Engineer: The target is a DUF5348 domain-containing protein from Bacillales: MTIYQEMIYDDDSDRWIVDFNGRFYGLHCGETFELAIGKTAIPCRIELDSVWYIVLQGIRFNLRKQDTYRIII

The starting antibody Fv, numbered sequentially along each of VH and VL, is: VH: EVQLVESGGGLVQPGGSLRLSCAASGYSGIGELENWVRQAPGKGLEWVGDITARKEETNYNQNFKDRFTISRDKSKNTAYLQMNSLRAEDTAVYYCARWVWFPKSDEIRAYWGQGTLVTVSS VL: DIQMTQSPSSLSASVGDRVTITCRASESDYNERFNDLNWFQQKPGKAPKLLIYSTDKLESGVPSRFSGSGSGTDFTLTISSLQPEDFATYYCHQFYGDRQAFGQGTKVEIK

Co-folded model of the target and the binder:
């Protein structure tokens, strides 16, 4: 069984953070993880320019600060 | 600054029940774990369990899972420890405590209440 | 279940002594992203106070004579020159998965 973590945005620190059952890990630019899409997980890398985004199979997706993303990290 | 105040301690007979409260004032960082920790007279610290602030998921020391229940009232910023089927060995000072992670600085802080005494005696 | 064993259980020391307390965990937390070992100080009749978090990081206001080190399952708290206010009981604390544990404590007494 695959265990997914939730990745959420923290406005005060301008960081994306990962919830490990109440313990939190702050992501840094350049870190990699897998994004859950349906029943599959796809490798990606988080980056920051004017907005936070991920690069997923060479394609850029801007992260939405109000969304919760499911990941494997 | 976070301040924590426990209440609800007292004398109870074996087999009885007691509900402890932990009222918090002041908001802190993200990633709060709201803990109950006890200390029997002359003994060390024993983690009882916690509730996660974001998802309100509970985690317990195995020794207490079937007798003790942790809950939270978000609107009152208050955590609770419901203790059932109490035994003499449950006699202790019960502390509430928060571990708080501050993502901006990567600092961790611990906030403790003053403790409330629970005495289980016939 | 993780067990945290401190050594020694108690010690007597004089002001100015170097004090070393060890903490051994029965298992290490397999999530290497977390640096989970903490040290608490407790004086009689008081709630505990965090001294060191993440193995070696001093909490704000903690004197630099306190230091922490270690990795895996073996950790150390050192007081480089014991002061009168340092006579207390010290507890290590760690996460293991979604559980937590304290060591049994080390009482530091005046010789």
């Amino acid at each position: 069984m695959t265990i997914y973590q939730e990745m959420i945005y923290d406005d005060d620190s301008d960081r994306w953070i990962v919830d490990f059952n109440g313990r939190f890990y702050g992501l840094h630019c350049g870190e990699t993880f897998e994004l859950a899409i349906g029943k599959t997980a796809i490798p990606c890398r988080i980056e920051l320019d004017s907005v936070w985004y991920i690069v997923l199979q060479g394609i850029r997706f801007n992260l939405r600060k109000q969304d919760t993303y499911r990941i494997i990290i | 600054e976070v301040q924590l105040v426990e209440s609800g301690g007292g004398l109870v007979q074996p087999g009885g029940s007691l509900r402890l409260s932990c009222a918090a004032s002041g908001y802190s960082g993200i990633g709060e774990l709201e803990n109950w920790v006890r200390q029997a007279p002359g003994k060390g610290l024993e983690w009882v369990g916690d509730i996660t602030a974001r998802k309100e998921e509970t985690n317990y020391n195995q020794n207490f899972k079937d007798r003790f229940t942790i809950s939270r009232d978000k609107s009152k910023n208050t955590a609770y420890l419901q203790m059932n089927s109490l035994r003499a060995e449950d006699t202790a000072v019960y502390y509430c405590a928060r571990w708080v992670w501050f993502p901006k600085s990567d600092e961790i802080r611990a906030y403790w209440g003053q403790g409330t005494l629970v005495t289980v005696s016939s | 279940d993780i067990q945290m064993t401190q050594s020694p259980s108690s010690l007597s020391a004089s002001v100015g002594d170097r004090v070393t307390i060890t903490c051994r965990a029965s298992e290490s937390d397999y999530n290497e992203r977390f640096n989970d070992l903490n040290w608490f100080q407790q004086k009689p009749g008081k709630a505990p106070k965090l001294l060191i978090y993440s193995t070696d990081k001093l909490e704000s206001g903690v004197p630099s004579r306190f230091s922490g080190s270690g990795s895996g399952t073996d950790f150390t708290l050192t007081i480089s020159s014991l002061q009168p206010e340092d006579f207390a009981t010290y507890y290590c604390h760690q996460f293991y998965g979604d559980r937590q544990a304290f060591g049994q404590g080390t009482k530091v007494e005046i010789k």

Analyst: All structures and changes in binding here are computed predictions, not laboratory measurements.

Engineer: How does VH Leu33Val + VH Trp101Tyr + VL Phe34Ile + VL Arg99Thr fare?

Analyst: It comes out ahead of the start in the prediction, and all four replacements carry forward. In CDR-H3, VH Trp101 lies against target Ile17, Phe24 and Gly26. Tyrosine meets target Phe24 and Tyr25 and adds a hydrogen bond to the Gly26 backbone. The smaller VL Ile34 keeps target Phe20 and Tyr25 but gives up Arg23 and Phe24, VH Val33 loosens against target Gly22, and VL position 99 has no stable contact either way. The new bond may help, though no replacement is isolated.

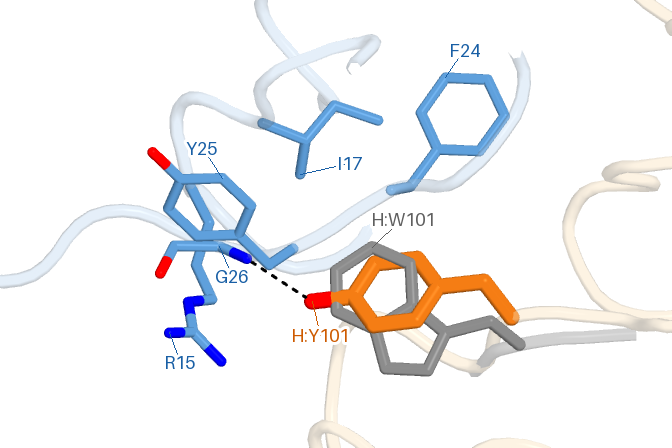
VH Trp101Tyr, with the old side chain gray, the new one orange, and target residues including Ile17, Phe24, Tyr25 and Gly26 blue. Throughout, dashed lines are the polar contacts of just the one model drawn; a bond that most other predictions lack is treated as absent in the text.

Engineer: What about VH Arg54Trp + VL Arg33Trp + VL Asp98Gly?

Analyst: That mutant falls far behind the best design so far, with no reliably placed complex. It removes the salt bridges from VH Arg54, in CDR-H2, to target Glu6 and Asp19, which tryptophan cannot form. That is a plausible cost, but the VL side chains beside target Tyr25, Ile73 and Asn21 change too.

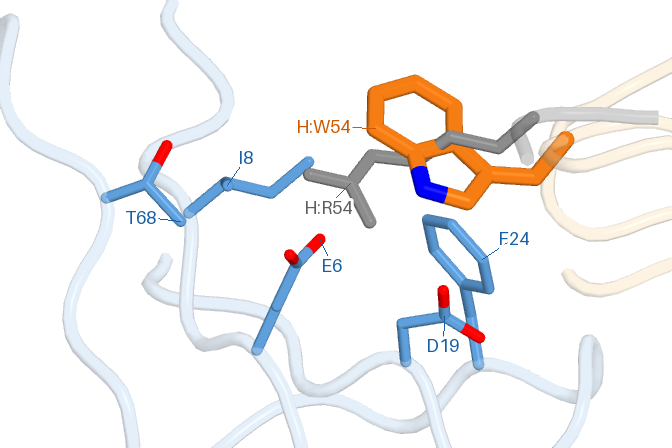
VH Arg54Trp beside target Glu6, Ile8, Asp19 and Phe24.

Engineer: And VL Arg33Tyr alone, in CDR-L1?

Analyst: The prediction puts it far behind. Both side chains rest against target Tyr25 and Ile73, but only arginine hydrogen-bonds to the backbone of target Thr32. Losing that bond or the positive charge may be what hurts in this background.

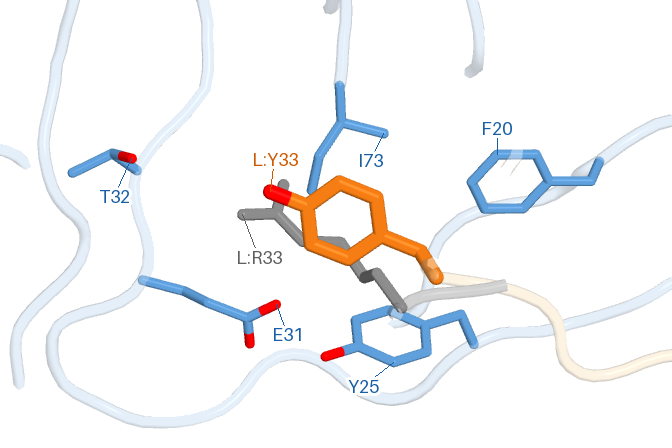
VL Arg33Tyr with target Tyr25, Glu31, Thr32 and Ile73.

Engineer: What does VH Gly31Phe do in CDR-H1?

Analyst: It comes out ahead and is kept. Glycine only grazes target Phe24, whereas the ring reaches across Ile8, Asp10, Ile17 and Phe24. Covering this largely hydrophobic strand surface probably explains the gain. The neighbours adjust as well: VH Ile30 and Glu32 release their contacts around target Phe24, VH Tyr101 reaches target Ile17, and VL Asp29 forms a salt bridge with target Arg23.

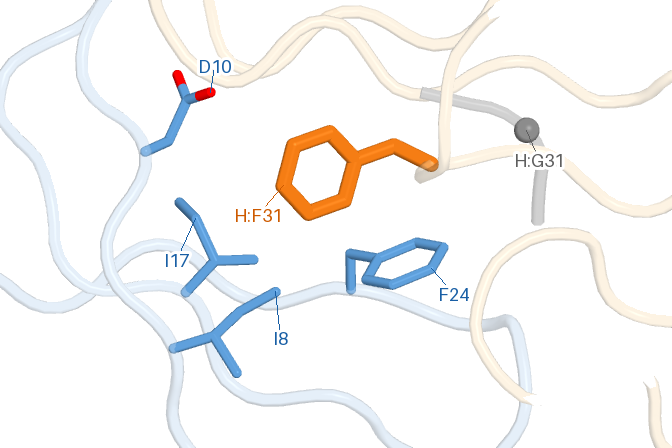
VH Gly31Phe among target Ile8, Asp10, Ile17 and Phe24.

Engineer: How does VH Val33Thr + VL Asp29Ile + VL Phe95Tyr compare?

Analyst: It lands far behind the best design so far. VL Ile29 cannot keep the salt bridge to target Arg23, although VL Tyr95 still leans on that arginine, and VH Thr33 only brushes target Gly22. VH Phe31 also loses target Ile8, Asp10 and Ile17, so the damage may extend beyond the replaced residues.

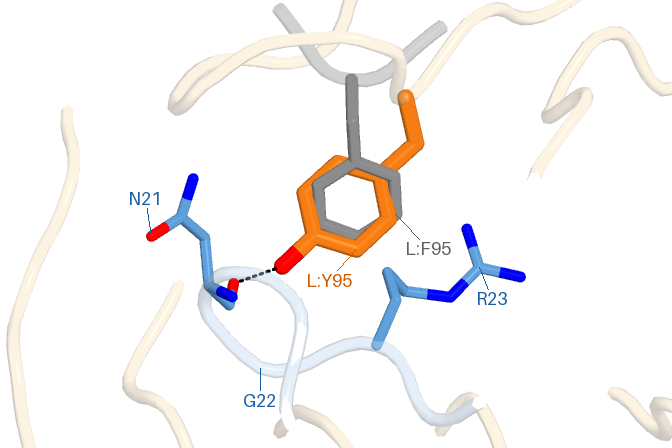
VL Phe95Tyr near target Asn21, Gly22 and Arg23.

Engineer: What happens with VL Asp36Asn, in CDR-L1?

Analyst: It comes out about level and is not adopted. The neutral amide still lies against target Arg23 but loses aspartate's salt bridge. That charge seems dispensable here, perhaps because VL Asp29 pairs with the same arginine.

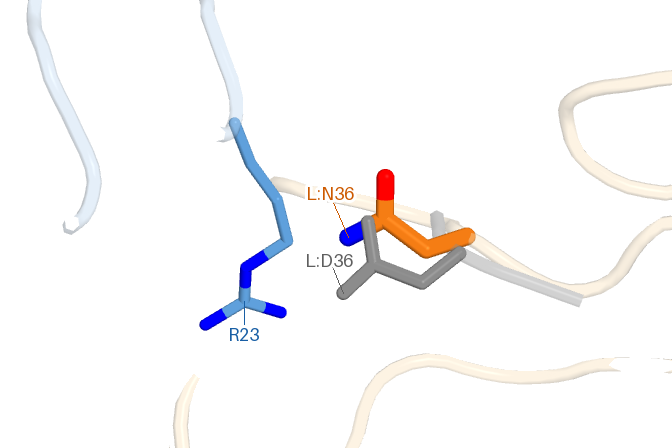
VL Asp36Asn beside target Arg23.

Engineer: And VH Phe31Asn + VL Asn31Arg + VL Ile34Ala?

Analyst: This one comes out behind. VL Arg31 gains packing with target Ile3 and Phe20 and a hydrogen bond to the Ile3 backbone. However, VH Asn31 retains only a faint touch on target Phe24, VL Ala34 no longer reaches target Phe20 or Arg23, and the VL Asp29 salt bridge disappears. The new contacts apparently cannot offset these losses.

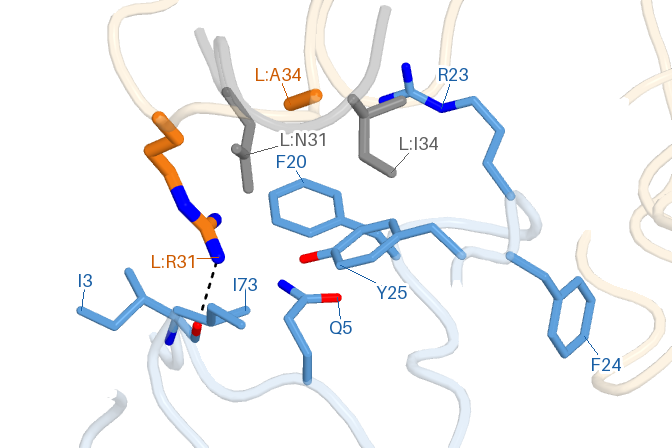
VL Asn31Arg + VL Ile34Ala with target Ile3, Phe20, Arg23 and Ile73.

Engineer: Where does VH Tyr101Leu + VL Gly97Ala + VL Asp98Ser stand?

Analyst: Far behind in the prediction. VH Leu101 keeps target Phe24 but loses Ile17, and it has no hydroxyl to offer the Gly26 backbone. In CDR-L3, VL Ser98 drops the hydrogen bond to target Asn21, and VL Ala97 makes no lasting contact. Gains elsewhere, including a bond from VH Asp106 to target His28, do not rescue the mutant.

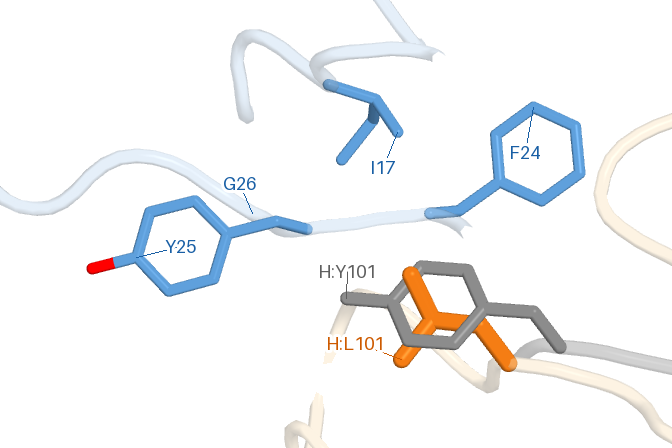
VH Tyr101Leu beside target Ile17, Phe24, Tyr25 and Gly26.

Engineer: What about VH Lys55Pro + VH Tyr101Phe + VH Pro103Ile + VL Asp36Gly?

Analyst: It trails by a wide margin, and its position on the target is uncertain. The replacements remove the groups that link VH Lys55 to target Glu6, VH Tyr101 to target Gly26, and VL Asp36 to target Arg23. Adding one proline and removing another could also reshape the VH loops. These effects cannot be separated.

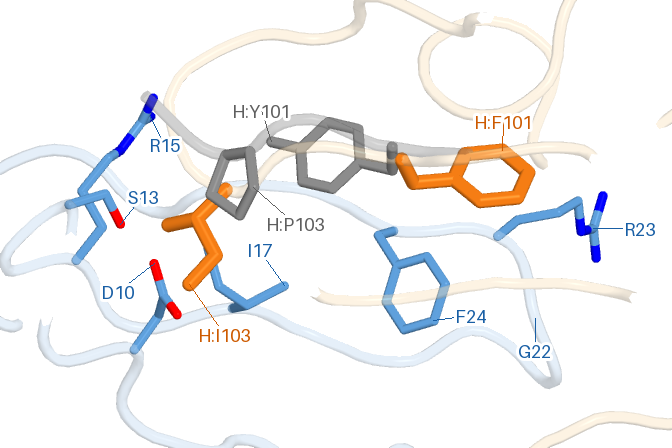
VH Pro103Ile + VH Tyr101Phe, laid onto the earlier design's pose, with target Asp10, Arg15, Ile17 and Phe24.

Engineer: How does VH Glu57Ile + VL Arg33Tyr + VL Asp98Thr do?

Analyst: It comes out ahead and becomes the best design so far. VL Tyr33 gives up arginine's salt bridge to target Glu31, keeps Tyr25 and Ile73, and adds Phe20, a hydrophobic setting that suits a ring. VL Ile34 gains target Phe24. VH Ile57 just reaches target Asn21, while VL Thr98 loses the hydrogen bond to it. Since VL Arg33Tyr alone falls far behind in an earlier background, the tyrosine cannot simply take the credit. Its effect may depend on its companions or on VH Phe31.

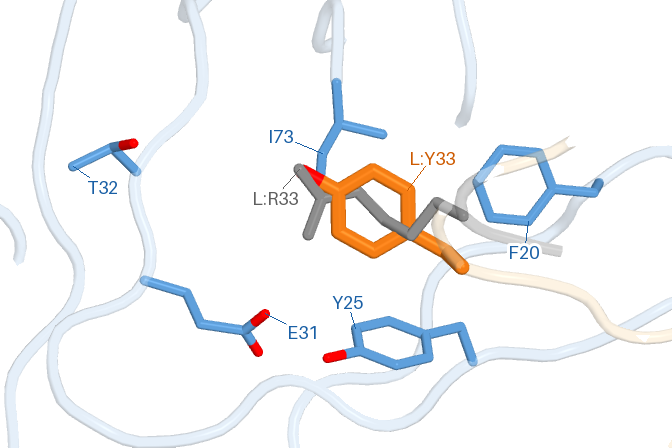
VL Arg33Tyr among target Phe20, Tyr25, Glu31 and Ile73.

Engineer: And VH Thr52Ser, in CDR-H2?

Analyst: The prediction places it behind. Threonine lightly touches target Asn21 and Gly22, serine holds neither, and VL Ile34 loses target Phe24. The missing methyl group may help position the loop, but such faint contacts explain the result poorly.

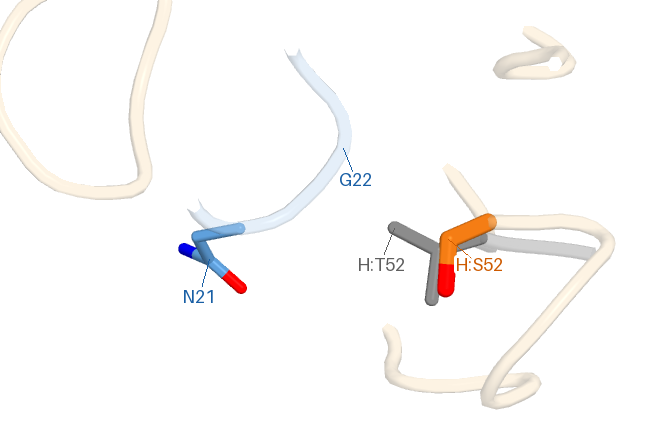
VH Thr52Ser near target Asn21 and Gly22.

Engineer: What does VH Pro103Ile do by itself?

Analyst: It comes out behind. Isoleucine keeps proline's contacts with target Asp10 and Ile17 and the backbone hydrogen bond to Arg15, and it adds packing against Ser13 and Arg15. The contacts therefore do not explain the drop. Proline's rigidity may matter more to CDR-H3 than extra contact surface.

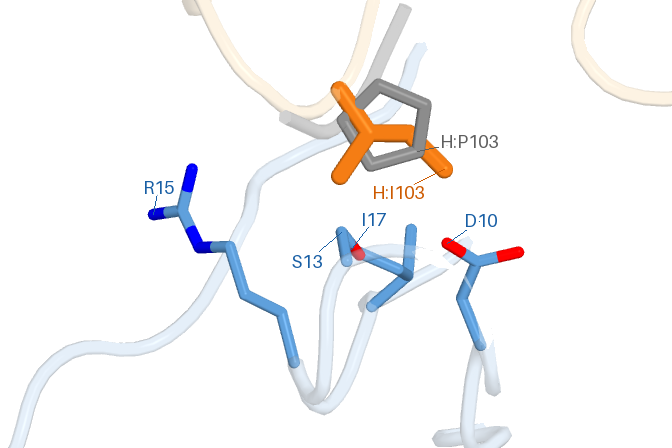
VH Pro103Ile with target Asp10, Ser13, Arg15 and Ile17.

Engineer: How about VH Glu32Tyr + VH Lys55Asn + VL Phe95Trp?

Analyst: It roughly ties with the best design so far, which stays unchanged. VL Trp95 lies against target Arg23 as phenylalanine does, and VH position 32 still only skims target Phe24. VH Asn55 loses the salt bridge to target Glu6, while VH Arg54 gains packing there and VL Thr98 settles against target Asn21. The replacements may each be tolerated, or their effects may cancel.

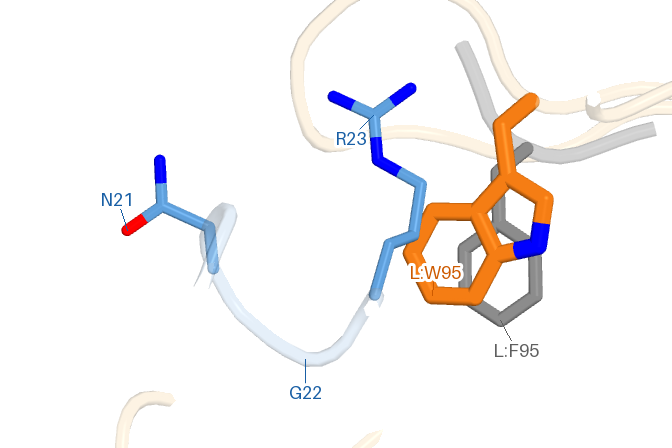
VL Phe95Trp beside target Asn21, Gly22 and Arg23.

Engineer: What is the result for VH Phe31Leu?

Analyst: Leucine comes out behind. It retains target Ile17 and Phe24 but misses Ile8 and Asp10. This suggests that hydrophobicity alone is not enough, and that the broad, flat ring is better at spanning the patch.

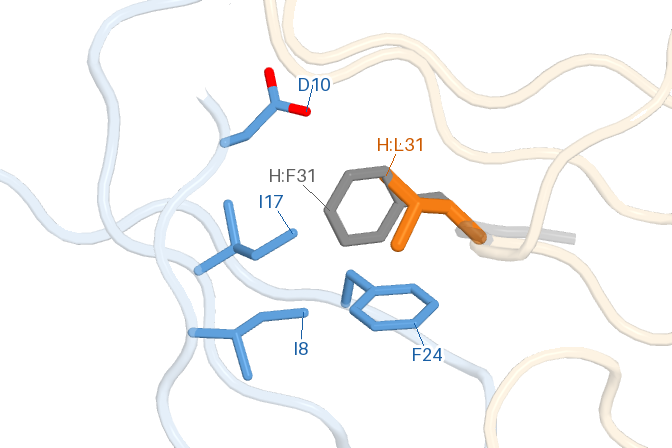
VH Phe31Leu among target Ile8, Asp10, Ile17 and Phe24.

Engineer: And VH Val33Asp + VH Tyr101Gln + VL Tyr33Met + VL Phe95Asp?

Analyst: That mutant ends up far behind, without a trustworthy model of the complex. It removes the rings at VH 101, facing target Ile17 and Phe24, at VL 33, facing target Phe20, Tyr25 and Ile73, and at VL 95, facing target Arg23. It also puts a charge where VH Val33 meets target Gly22. Lost packing and the cost of burying carboxylates are both plausible causes.

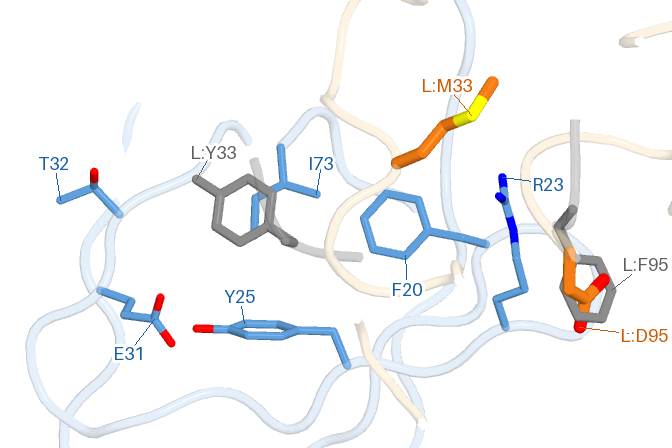
VL Tyr33Met + VL Phe95Asp, laid onto the earlier design's pose, with target Phe20, Arg23, Tyr25 and Ile73.

Engineer: How does VH Tyr101Gly + VH Pro103Lys + VL Tyr33Asp + VL Phe95Asn fare?

Analyst: It too is far behind, and no dependable arrangement emerges. The same aromatic side chains disappear, along with the proline that sits against target Asp10 and Ile17. Gaining glycine while losing proline probably loosens CDR-H3, though no single replacement can be blamed.

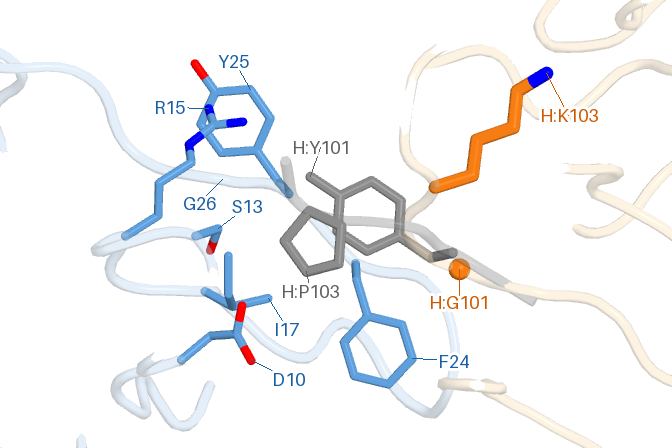
VH Tyr101Gly + VH Pro103Lys, laid onto the earlier design's pose, with target Asp10, Arg15, Ile17, Phe24 and Gly26.

Engineer: What about VH Lys104Glu, in CDR-H3?

Analyst: The charge reversal comes out far behind. Either side chain touches target Ser13, but in the mutant VH Pro103 loses target Asp10 and VH Asp106 loses its salt bridge to target Arg15. Glutamate may be repelled by the target's acidic stretch from Asp10 to Asp12, displacing the loop.

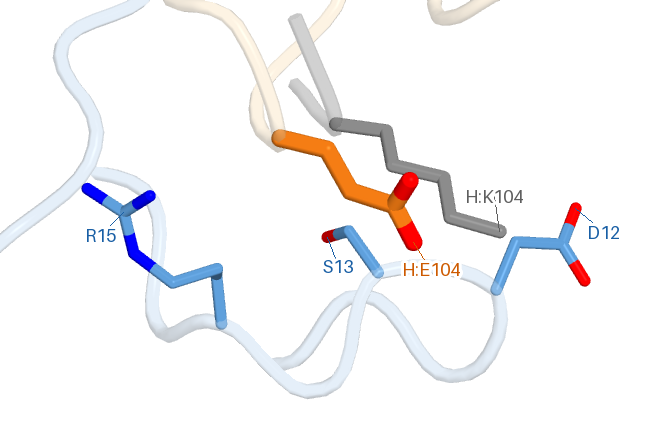
VH Lys104Glu near target Asp12, Ser13 and Arg15.

Engineer: Which design is best overall?

Analyst: The one carrying VH Gly31Phe + VH Leu33Val + VH Glu57Ile + VH Trp101Tyr + VL Arg33Tyr + VL Phe34Ile + VL Asp98Thr + VL Arg99Thr. It comes out far ahead of the start, with a confidently predicted interface. Its sequence is: VH: EVQLVESGGGLVQPGGSLRLSCAASGYSGIFEVENWVRQAPGKGLEWVGDITARKEITNYNQNFKDRFTISRDKSKNTAYLQMNSLRAEDTAVYYCARWVYFPKSDEIRAYWGQGTLVTVSS VL: DIQMTQSPSSLSASVGDRVTITCRASESDYNEYINDLNWFQQKPGKAPKLLIYSTDKLESGVPSRFSGSGSGTDFTLTISSLQPEDFATYYCHQFYGTTQAFGQGTKVEIK

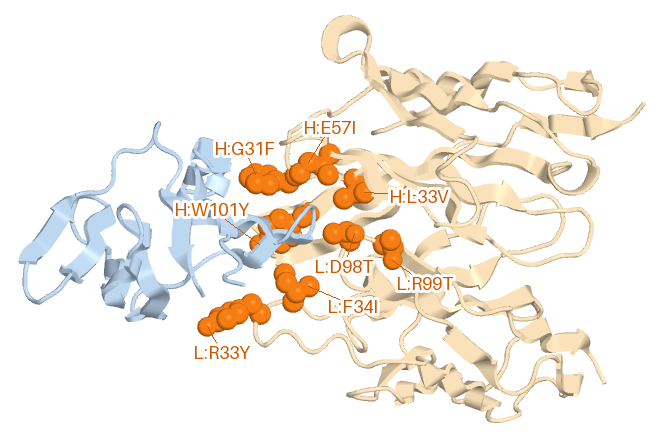
The whole final complex, with the target pale blue, the binder pale orange, and side chains that differ from the start as orange spheres.

Engineer: What does this target want from a binder?

Analyst: The predictions favor broad nonpolar coverage of its strands, with matching charges around the edge. The clearest case is phenylalanine at VH 31, spanning target Ile8, Asp10, Ile17 and Phe24. Beside it, VH Tyr101 combines ring packing with a bond to the target Gly26 backbone, while VL Tyr33 and Ile34 cover target Phe20 and Tyr25. Support for those three comes only from combined replacements, and VL Tyr33 appears to depend on its background. Single replacements also favor keeping VH Pro103 and VH Thr52.

For charge, the favored design pairs VH Arg54 with target Glu6 and Asp19, VH Asp106 with target Arg15, and VL Asp29 with target Arg23, which also rests against an aromatic ring at VL 95. The salt bridges from VL Asp36 and perhaps VH Lys55 look less essential.

The predictions argue against a smaller side chain at VH 31, glutamate in place of VH Lys104, and removing several interface rings at once. Added contacts alone do not guarantee better predicted binding, especially where they may cost a loop its shape.